The target is the addiction module toxin RelE from Sphingomonadaceae, and the binder is a nanobody. All structures and outcomes here are computed, so every verdict on binding is a prediction rather than a measurement.

Target sequence: MRQIEWMGSSKEDLMDMPEDVRGVFGHGLYLAQEGQRHTNAKPYGSNIELIERHDGDTYRCIYSVNIGDDIYVLHAFQKKSTSGIAVPKHVKATIDARFKAAKLLAAAKKAQSKQDI

Starting nanobody: QVKLQQSGGGLVQPGGSLRLSCAASESVTGVYVVGWYRQAPGNQRELVATITSGGSTSYADSVKGRFTISRDNAKNTVYLQMNNLEPGDTAVYYCNLFIYLSIGNYLVYWGQGTQVTVSS

Modelled complex:
């Protein structure tokens, strides 16, 4: 089963969400570890987005399955219903920065496993 | 220990309807997701519908508008209403219960499977 790597504060951010939202995202990430996608999953560039609505707010979780052998959770965040449909620039920048960091981490893990052989 | 007993299914002509049932052996509390999966011979298992403990539903694009997942809490039963069935819906259908305890700590249960066959 593929492991989950939590980039930056993404684990803590997800754990601060309402319990029902944590359950939906936990299920989606479990499916990703099994090589499947939740019916809620949508493309976000080369990554995957989970979306859940709860009490008038929208929650999102962005993760990658295309970096190395693991699942990389890049960002978990709340979008207020009044924020429009587009991802705000600062959220996109966080995702982009953590995506780059995830690629570096995956490369470092691959180099370490070759060294251990 | 939760057991999932499936019922329904069978042979139906194209355009027909079926309702699948998935009964849990006991009341499930807390945060959970029930999913319906299907698997045709030679294919990977496909998630087609979910319903959460909070009542939120989701569907695969291939079944939207034709399938409806619902829950009867008094009977500990989840249903999949399948309308306007097509030969491509032919598969073994499985219900699945995912119970969320904490991040990385889950319980997963599967029903025994129910054959659905759509042919003229």
């Amino acid at each position: 089963m593929r492991q989950i790597e939590w980039m930056g504060s993404s684990k803590e951010d997800l754990m601060d969400m309402p319990e029902d939202v944590r359950g939906v995202f936990g299920h989606g990430l479990y499916l990703a570890q099994e090589g499947q996608r939740h019916t809620n999953a949508k493309p976000y560039g080369s990554n995957i987005e989970l979306i859940e609505r709860h009490d008038g707010d929208t929650y999102r979780c962005i993760y990658s399955v295309n970096i190395g052998d693991d699942i990389y959770v890049l960002h978990a965040f709340q979008k207020k219903s009044t924020s429009g449909i587009a991802v705000p620039k600062h959220v996109k920048a966080t995702i982009d920065a953590r995506f780059k960091a995830a690629k570096l981490l995956a490369a470092a893990k691959k180099a370490q496993s070759k060294q251990d052989i | 220990q939760v057991k999932l007993q499936q019922s329904g299914g069978g042979l139906v002509q194209p355009g027909g309807s079926l309702r699948l049932s998935c009964a849990a052996s006991e009341s499930v509390t807390g945060v959970y997701v029930v999913g319906w999966y299907r698997q045709a011979p030679g294919n990977q298992r496909e998630l087609v519908a979910t319903i959460t403990s909070g009542g939120s539903t989701s569907y695969a694009d291939s079944v939207k508008g034709r399938f409806t997942i619902s829950r009867d809490n008094a009977k500990n039963t989840v249903y999949l209403q399948m309308n306007n069935l097509e030969p491509g819906d032919t598969a073994v259908y499985y219900c699945n219960l995912f119970i969320y305890l904490s991040i990385g700590n889950y319980l997963v249960y599967w029903g025994q499977g129910t054959q659905v066959t759509v042919s003229s």

Numbering runs sequentially along each chain, with no antibody scheme. The nanobody starts with its CDR3 loop against a target helix: F98 rests on the target's G26, H27 and Y30, Y100 on R22 and G23, and Y106 and V108 on Y30. Its I103 reaches the target's W6, K11, L14 and M15. In CDR1, V31 meets the target's E19 and V33 its H27. Framework L47 lies against the target's T39, and S58 in CDR2 hydrogen-bonds to that residue and to N40. Each trial mutates the current lead, initially this design, and is compared with it.

Is Y to F at position 100 positive, negative or null for affinity?

Result: Null, most likely, so the lead stays. This CDR3 ring keeps its contact with the target's G23 and trades R22 for G26. The tyrosine hydroxyl appears dispensable.

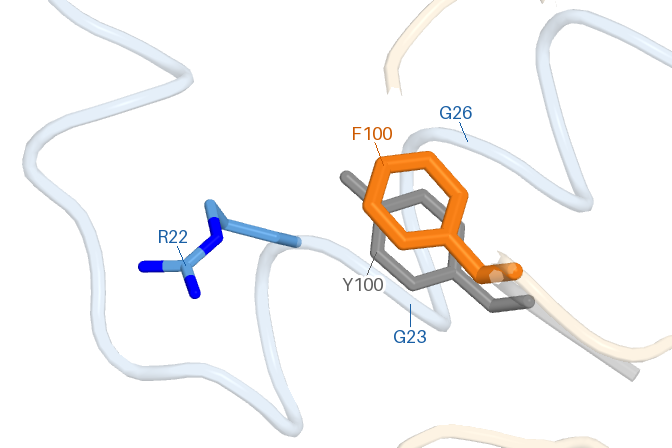
Y to F at position 100 near the target's R22, G23 and G26, with the old side chain gray, the new one orange and target residues blue. Each close-up shows one of several predicted models, with close polar atoms joined by dashes; the discussion ignores those that don't recur across predictions.

How does I to V at position 99 alter recognition of the target?

Result: Predicted recognition is unchanged, and I99 stays. Although it sits in CDR3, neither side chain makes a lasting contact with the target.

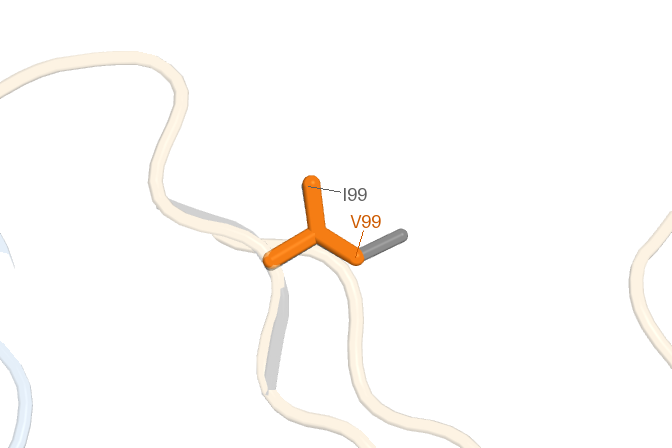
I to V at position 99, with no target residue close enough to draw.

Might I to R at position 103 be expected to weaken binding?

Result: Yes, much poorer binding is expected. Isoleucine nestles against the target's W6, K11, L14 and M15, while the arginine variant cannot be placed reliably. A positive charge probably suits this largely greasy patch badly, especially beside a lysine.

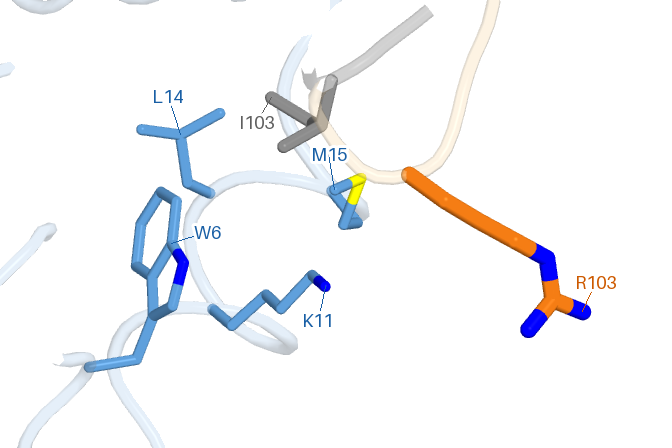
I to R at position 103, with the target's W6, K11, L14 and M15.

Is T to Q at position 50 a gain, a loss or neither for affinity?

Result: A loss, most likely. This CDR2 threonine only grazes the target's H27, H38 and T39. Glutamine hydrogen-bonds to H38, but the binder's S58 loses its bond to the target's N40, which may outweigh the gain.

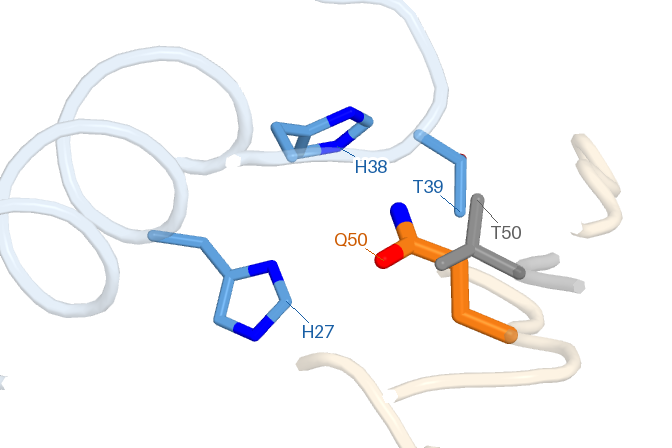
T to Q at position 50, with the target's H27, H38 and T39.

What does Y to G at position 100 do to recognition?

Result: Recognition worsens in the model. Glycine has no side chain to cover the target's R22 and G23, which plausibly explains the drop. Elsewhere, the binder's Y106 gains a hydrogen bond to the target's Q33, while S58 loses its bond to the target's N40.

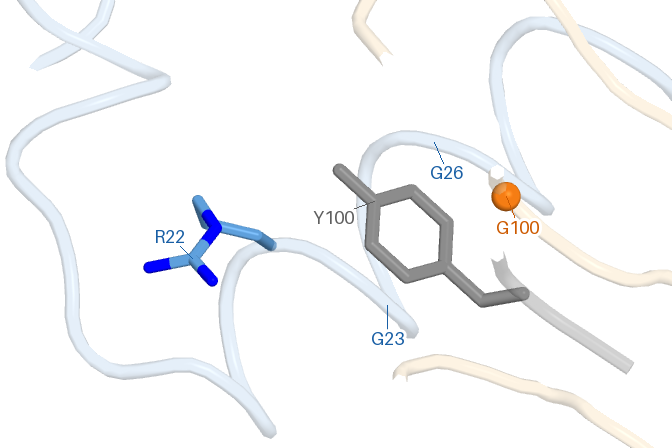
Y to G at position 100, with the target's R22, G23 and G26.

Might the variant with F to H at position 98 bind more poorly?

Result: Yes, a large drop is predicted. Phenylalanine lies over the target's G26, H27 and Y30, whereas histidine yields no dependable docked structure. A smaller, more polar ring seems a poor substitute on this stretch of helix.

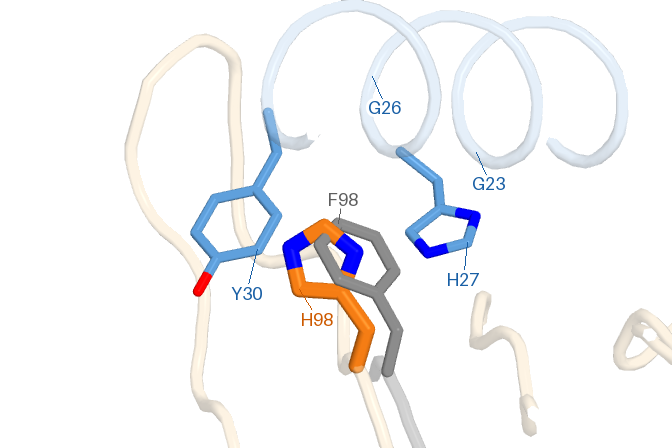
F to H at position 98, with the target's G23, G26, H27 and Y30.

Taken together, how do V to E at position 31, Y to Q at position 59 and Y to Q at position 106 rate for affinity?

Result: Strongly negative, most likely. In the lead, V31 touches the target's E19, Y59 brushes its T39 and Y106 leans on its Y30. The variant's placement is uncertain. Setting one glutamate beside another could hurt, as could losing a ring, but the mutations cannot be judged separately.

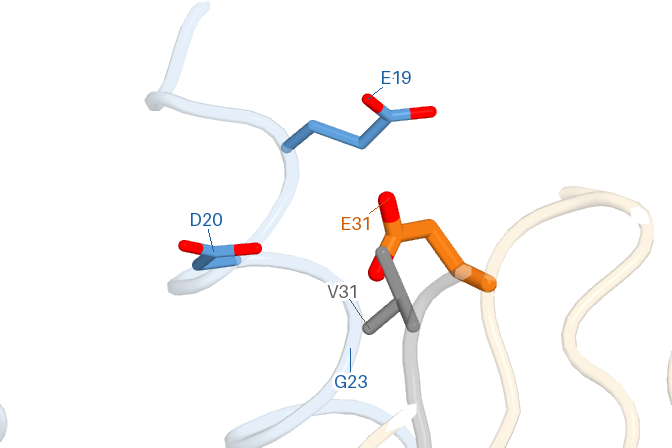
V to E at position 31, with the target's E19, D20 and G23.

How does F to V at position 98 change recognition?

Result: Predicted recognition worsens sharply, and the model finds no convincing way to seat the binder. Valine is hydrophobic but probably too short to span the target's G26, H27 and Y30 as phenylalanine does.

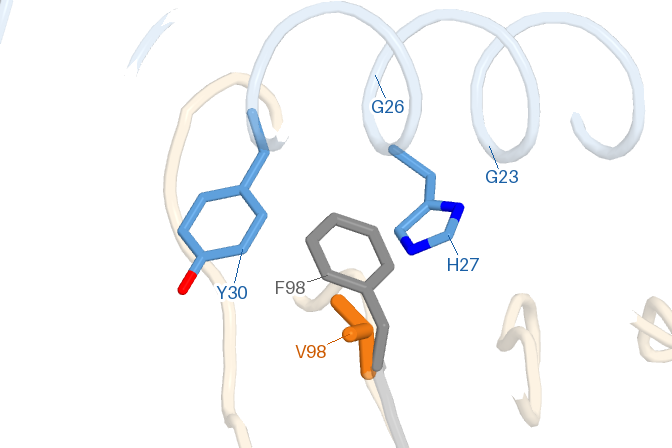
F to V at position 98, laid onto the earlier design's pose, with the target's G23, G26, H27 and Y30.

Should we expect poorer binding from F to A at position 98?

Result: Yes, far poorer binding is expected. A methyl group replaces the ring that covered the target's G26, H27 and Y30, and the pose again becomes unreliable. Glycine leaves a helix surface open, and filling that space may take a broad, nonpolar ring.

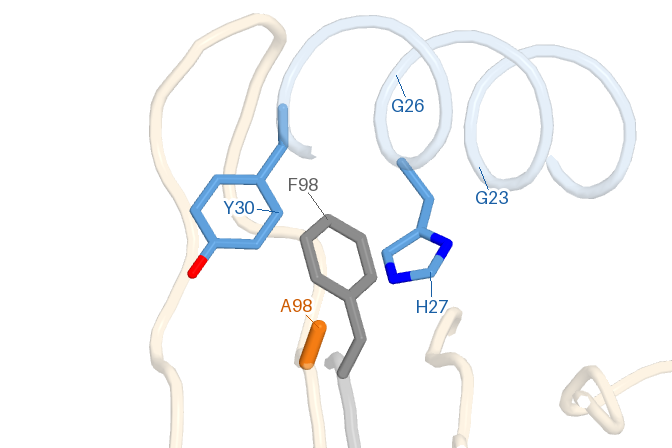
F to A at position 98, with the target's G23, G26, H27 and Y30.

Is Y to L at position 106 positive, negative or null for affinity?

Result: Very negative, most likely. The binder's tyrosine sits against the target's Y30, and the leucine variant has no trustworthy pose. Hydrophobicity alone seems insufficient, so the ring's shape or its hydroxyl may matter.

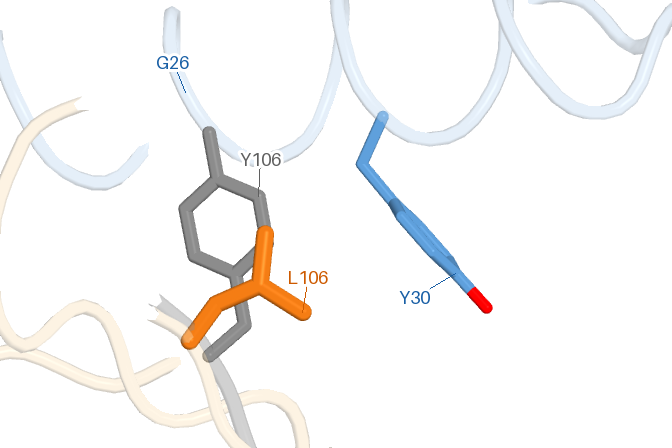
Y to L at position 106, with the target's G26 and Y30.

How does V to I at position 33 alter recognition?

Result: Predicted recognition improves, and this variant becomes the current lead. The CDR1 side chain still meets the target's H27, and the binder's Y106 now also reaches the target's G26. The extra carbon may make the fit snugger.

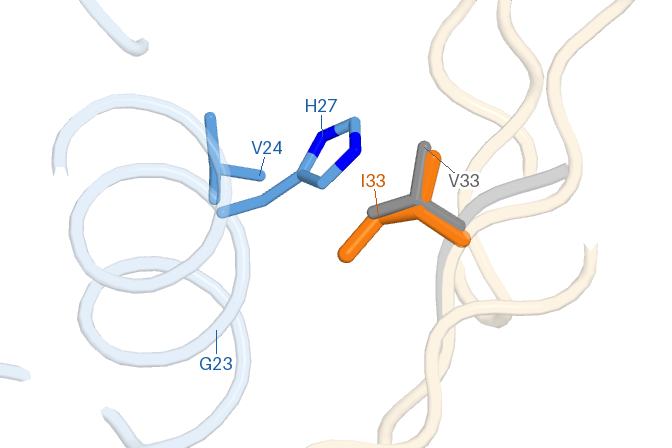
V to I at position 33, with the target's G23, V24 and H27.

Might Y to H at position 100 weaken binding?

Result: Yes, poorer binding is expected. Histidine keeps the contact with the target's G23 but gives up R22. Phenylalanine also lost R22, without penalty, so histidine's smaller size and greater polarity are likelier causes.

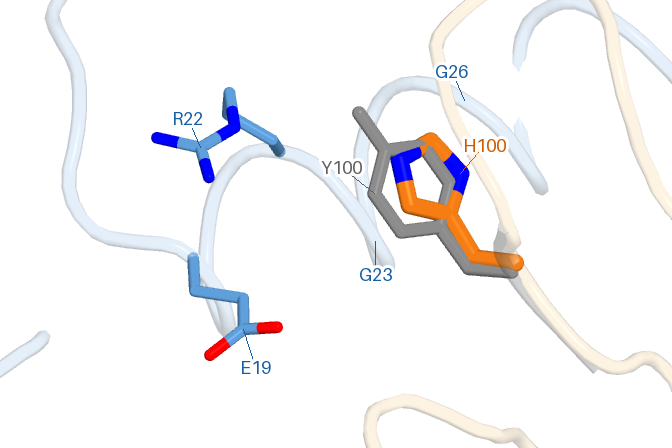
Y to H at position 100, with the target's E19, R22, G23 and G26.

How does Y to W at position 100 rate for affinity?

Result: Strongly negative, most likely. Tryptophan keeps the target's R22 but leaves G23 for M15. Around it, the binder's I33 picks up the target's G23, I103 exchanges L14 for K11 and M15, and Y106 loses G26. The reshuffling suggests that the double ring is too bulky.

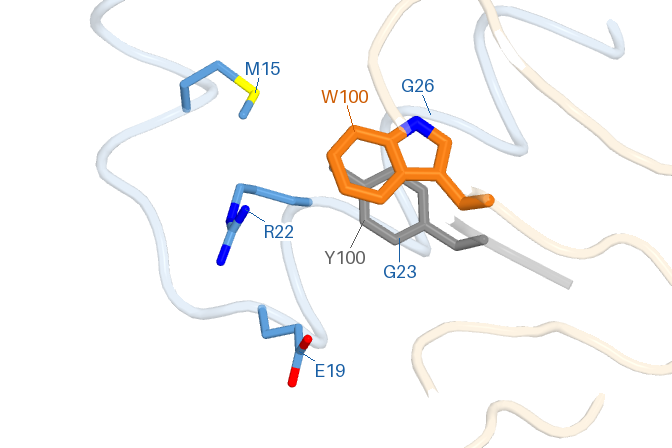
Y to W at position 100, with the target's M15, E19, R22, G23 and G26.

What happens to recognition with S to D at position 58, F to S at position 98 and Y to H at position 106?

Result: It worsens greatly in the model, with no reliable pose. The lead uses these residues to hydrogen-bond to the target's T39 and N40 and to cover its G26, H27 and Y30. Earlier trials make losing F98 a plausible cause, but all three could contribute.

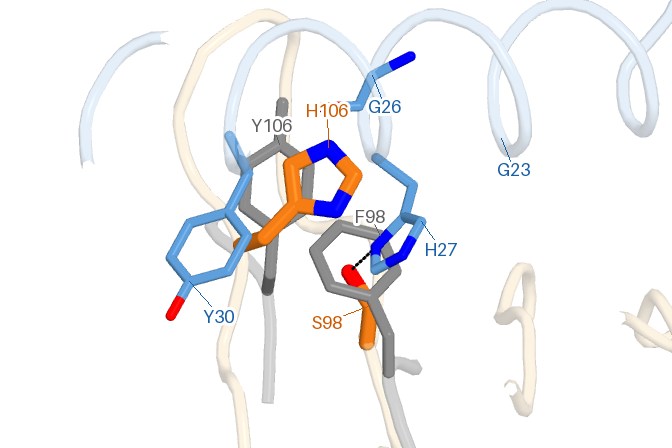
F to S at position 98 and Y to H at position 106, with the target's G23, G26, H27 and Y30.

Might the variant with V to I at position 28 bind more poorly?

Result: No; binding should be similar, and V28 stays. Neither side chain at this CDR1 position consistently touches the target, so the added carbon probably has nothing to rest against.

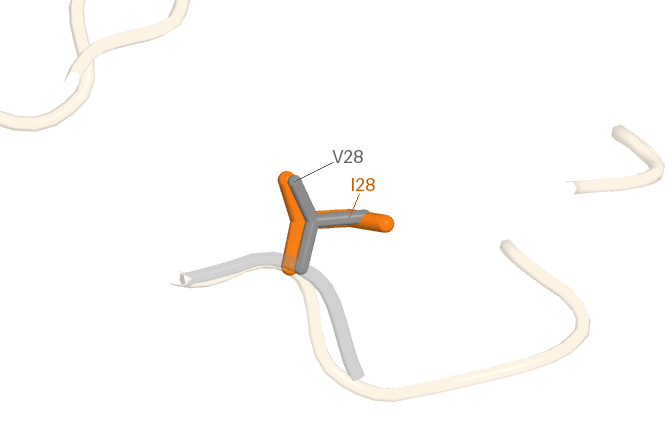
V to I at position 28, with no target residue close enough to draw.

Is Y to D at position 100 a gain, a loss or neither for affinity?

Result: A large loss, most likely. Aspartate forms a salt bridge with the target's R22, which the binder's I103 now also touches, but the ring's cover over the target's G23 is gone. An ion pair apparently cannot replace it, and the target's nearby E19 may repel the new charge.

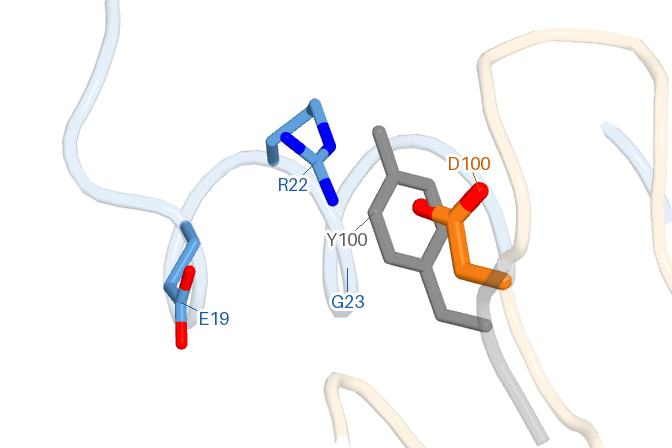
Y to D at position 100, with the target's E19, R22 and G23.

How does T to Q at position 50 alter recognition now that the lead carries I33?

Result: Predicted recognition worsens again. Where threonine made only glancing contacts, glutamine both hydrogen-bonds to the target's H38 and presses against it. Once more, the binder's S58 loses its bond to the target's N40, hinting that this bond is worth preserving.

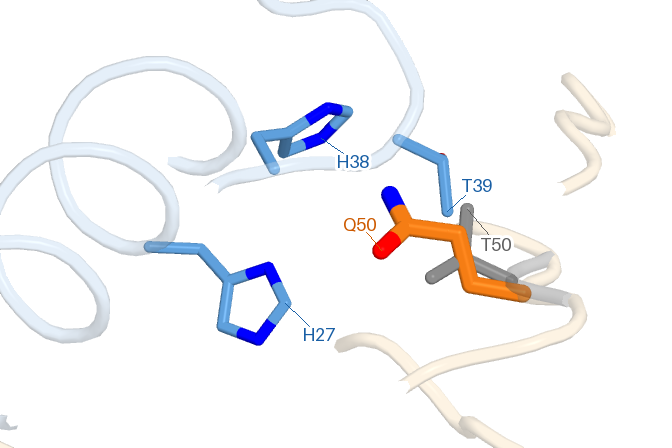
T to Q at position 50, with the target's H27, H38 and T39.

Might V to Q at position 108 be expected to weaken binding?

Result: No; it should bind better, and Q108 joins I33 in the current lead. Glutamine keeps valine's contact with the target's Y30 and adds a hydrogen bond to it. That seems to outweigh two changes elsewhere: the binder's F98 loses touch with the target's G26, and its K64 comes close to the target's similarly charged K42.

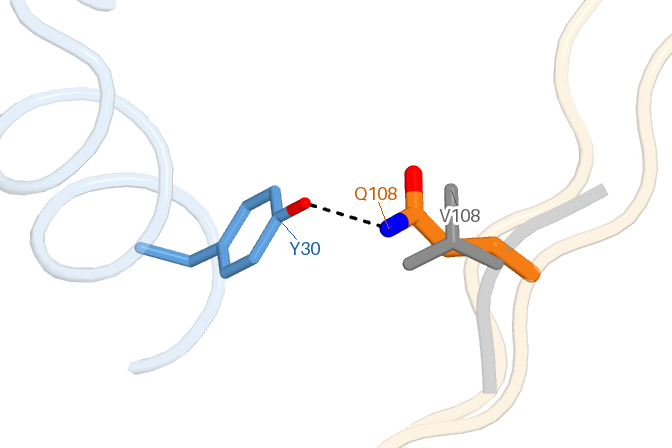
V to Q at position 108, with the target's Y30.

Are T to F at position 50, G to R at position 54 and L to R at position 101 together positive, negative or null for affinity?

Result: Positive, most likely, and all three are carried forward. F50 settles against the target's H38 and N40, going beyond threonine's light touch. Where glycine made no lasting contact, the binder's R54 lies against the target's D20 and H54 and forms a salt bridge with D20. Position 101 has no stable contact before or after.

Elsewhere, the binder's I33 gains the target's V24, L47 gains its L31, and framework Y37 hydrogen-bonds to its H27. The broader interface plausibly explains the improvement, but no single mutation can take the credit.

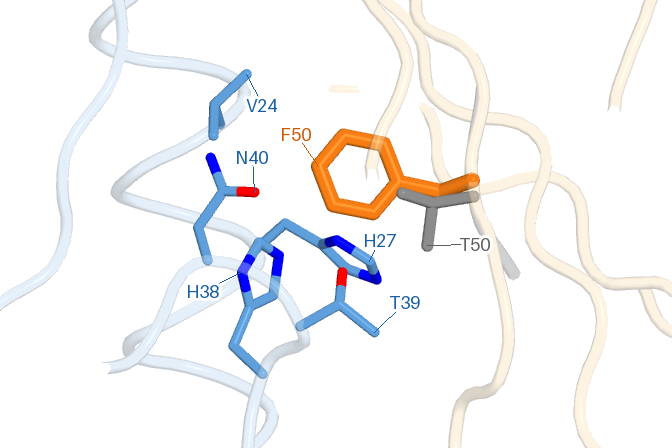
T to F at position 50, with the target's V24, H27, H38, T39 and N40.

This variant is the best design overall, carrying I33, F50, R54, R101 and Q108. Its modelled interface is confident, and it is predicted to bind far better than the starting nanobody.

Final sequence: QVKLQQSGGGLVQPGGSLRLSCAASESVTGVYIVGWYRQAPGNQRELVAFITSRGSTSYADSVKGRFTISRDNAKNTVYLQMNNLEPGDTAVYYCNLFIYRSIGNYLQYWGQGTQVTVSS

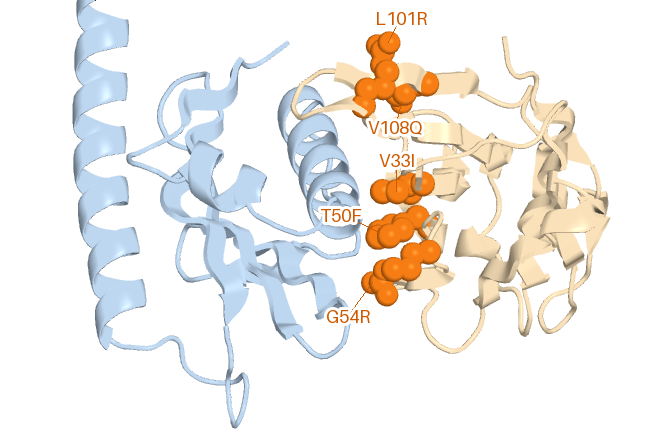
The whole final complex, with the target pale blue, the binder pale orange and the side chains that differ from the start as orange spheres.

So what does this target want? The predictions favor aromatic CDR3 residues along its helix from R22 to Y30: phenylalanine at binder position 98, tyrosine or phenylalanine at 100, and tyrosine at 106. They favor isoleucine at 103 for the target's W6 and L14, isoleucine at 33 against its H27, and glutamine at 108 to hydrogen-bond to its Y30. In CDR2, they support keeping S58 bonded to the target's T39 and N40, and adding F50 and R54, though those two were tested only together and alongside R101.

They disfavor smaller or more polar replacements at binder position 98, glycine, histidine, aspartate or tryptophan at 100, arginine at 103, leucine at 106 and glutamine at 50. Conservative swaps at 28 and 99 make little predicted difference. A new hydrogen bond or salt bridge appears most useful when it preserves the packing and bonds already in place.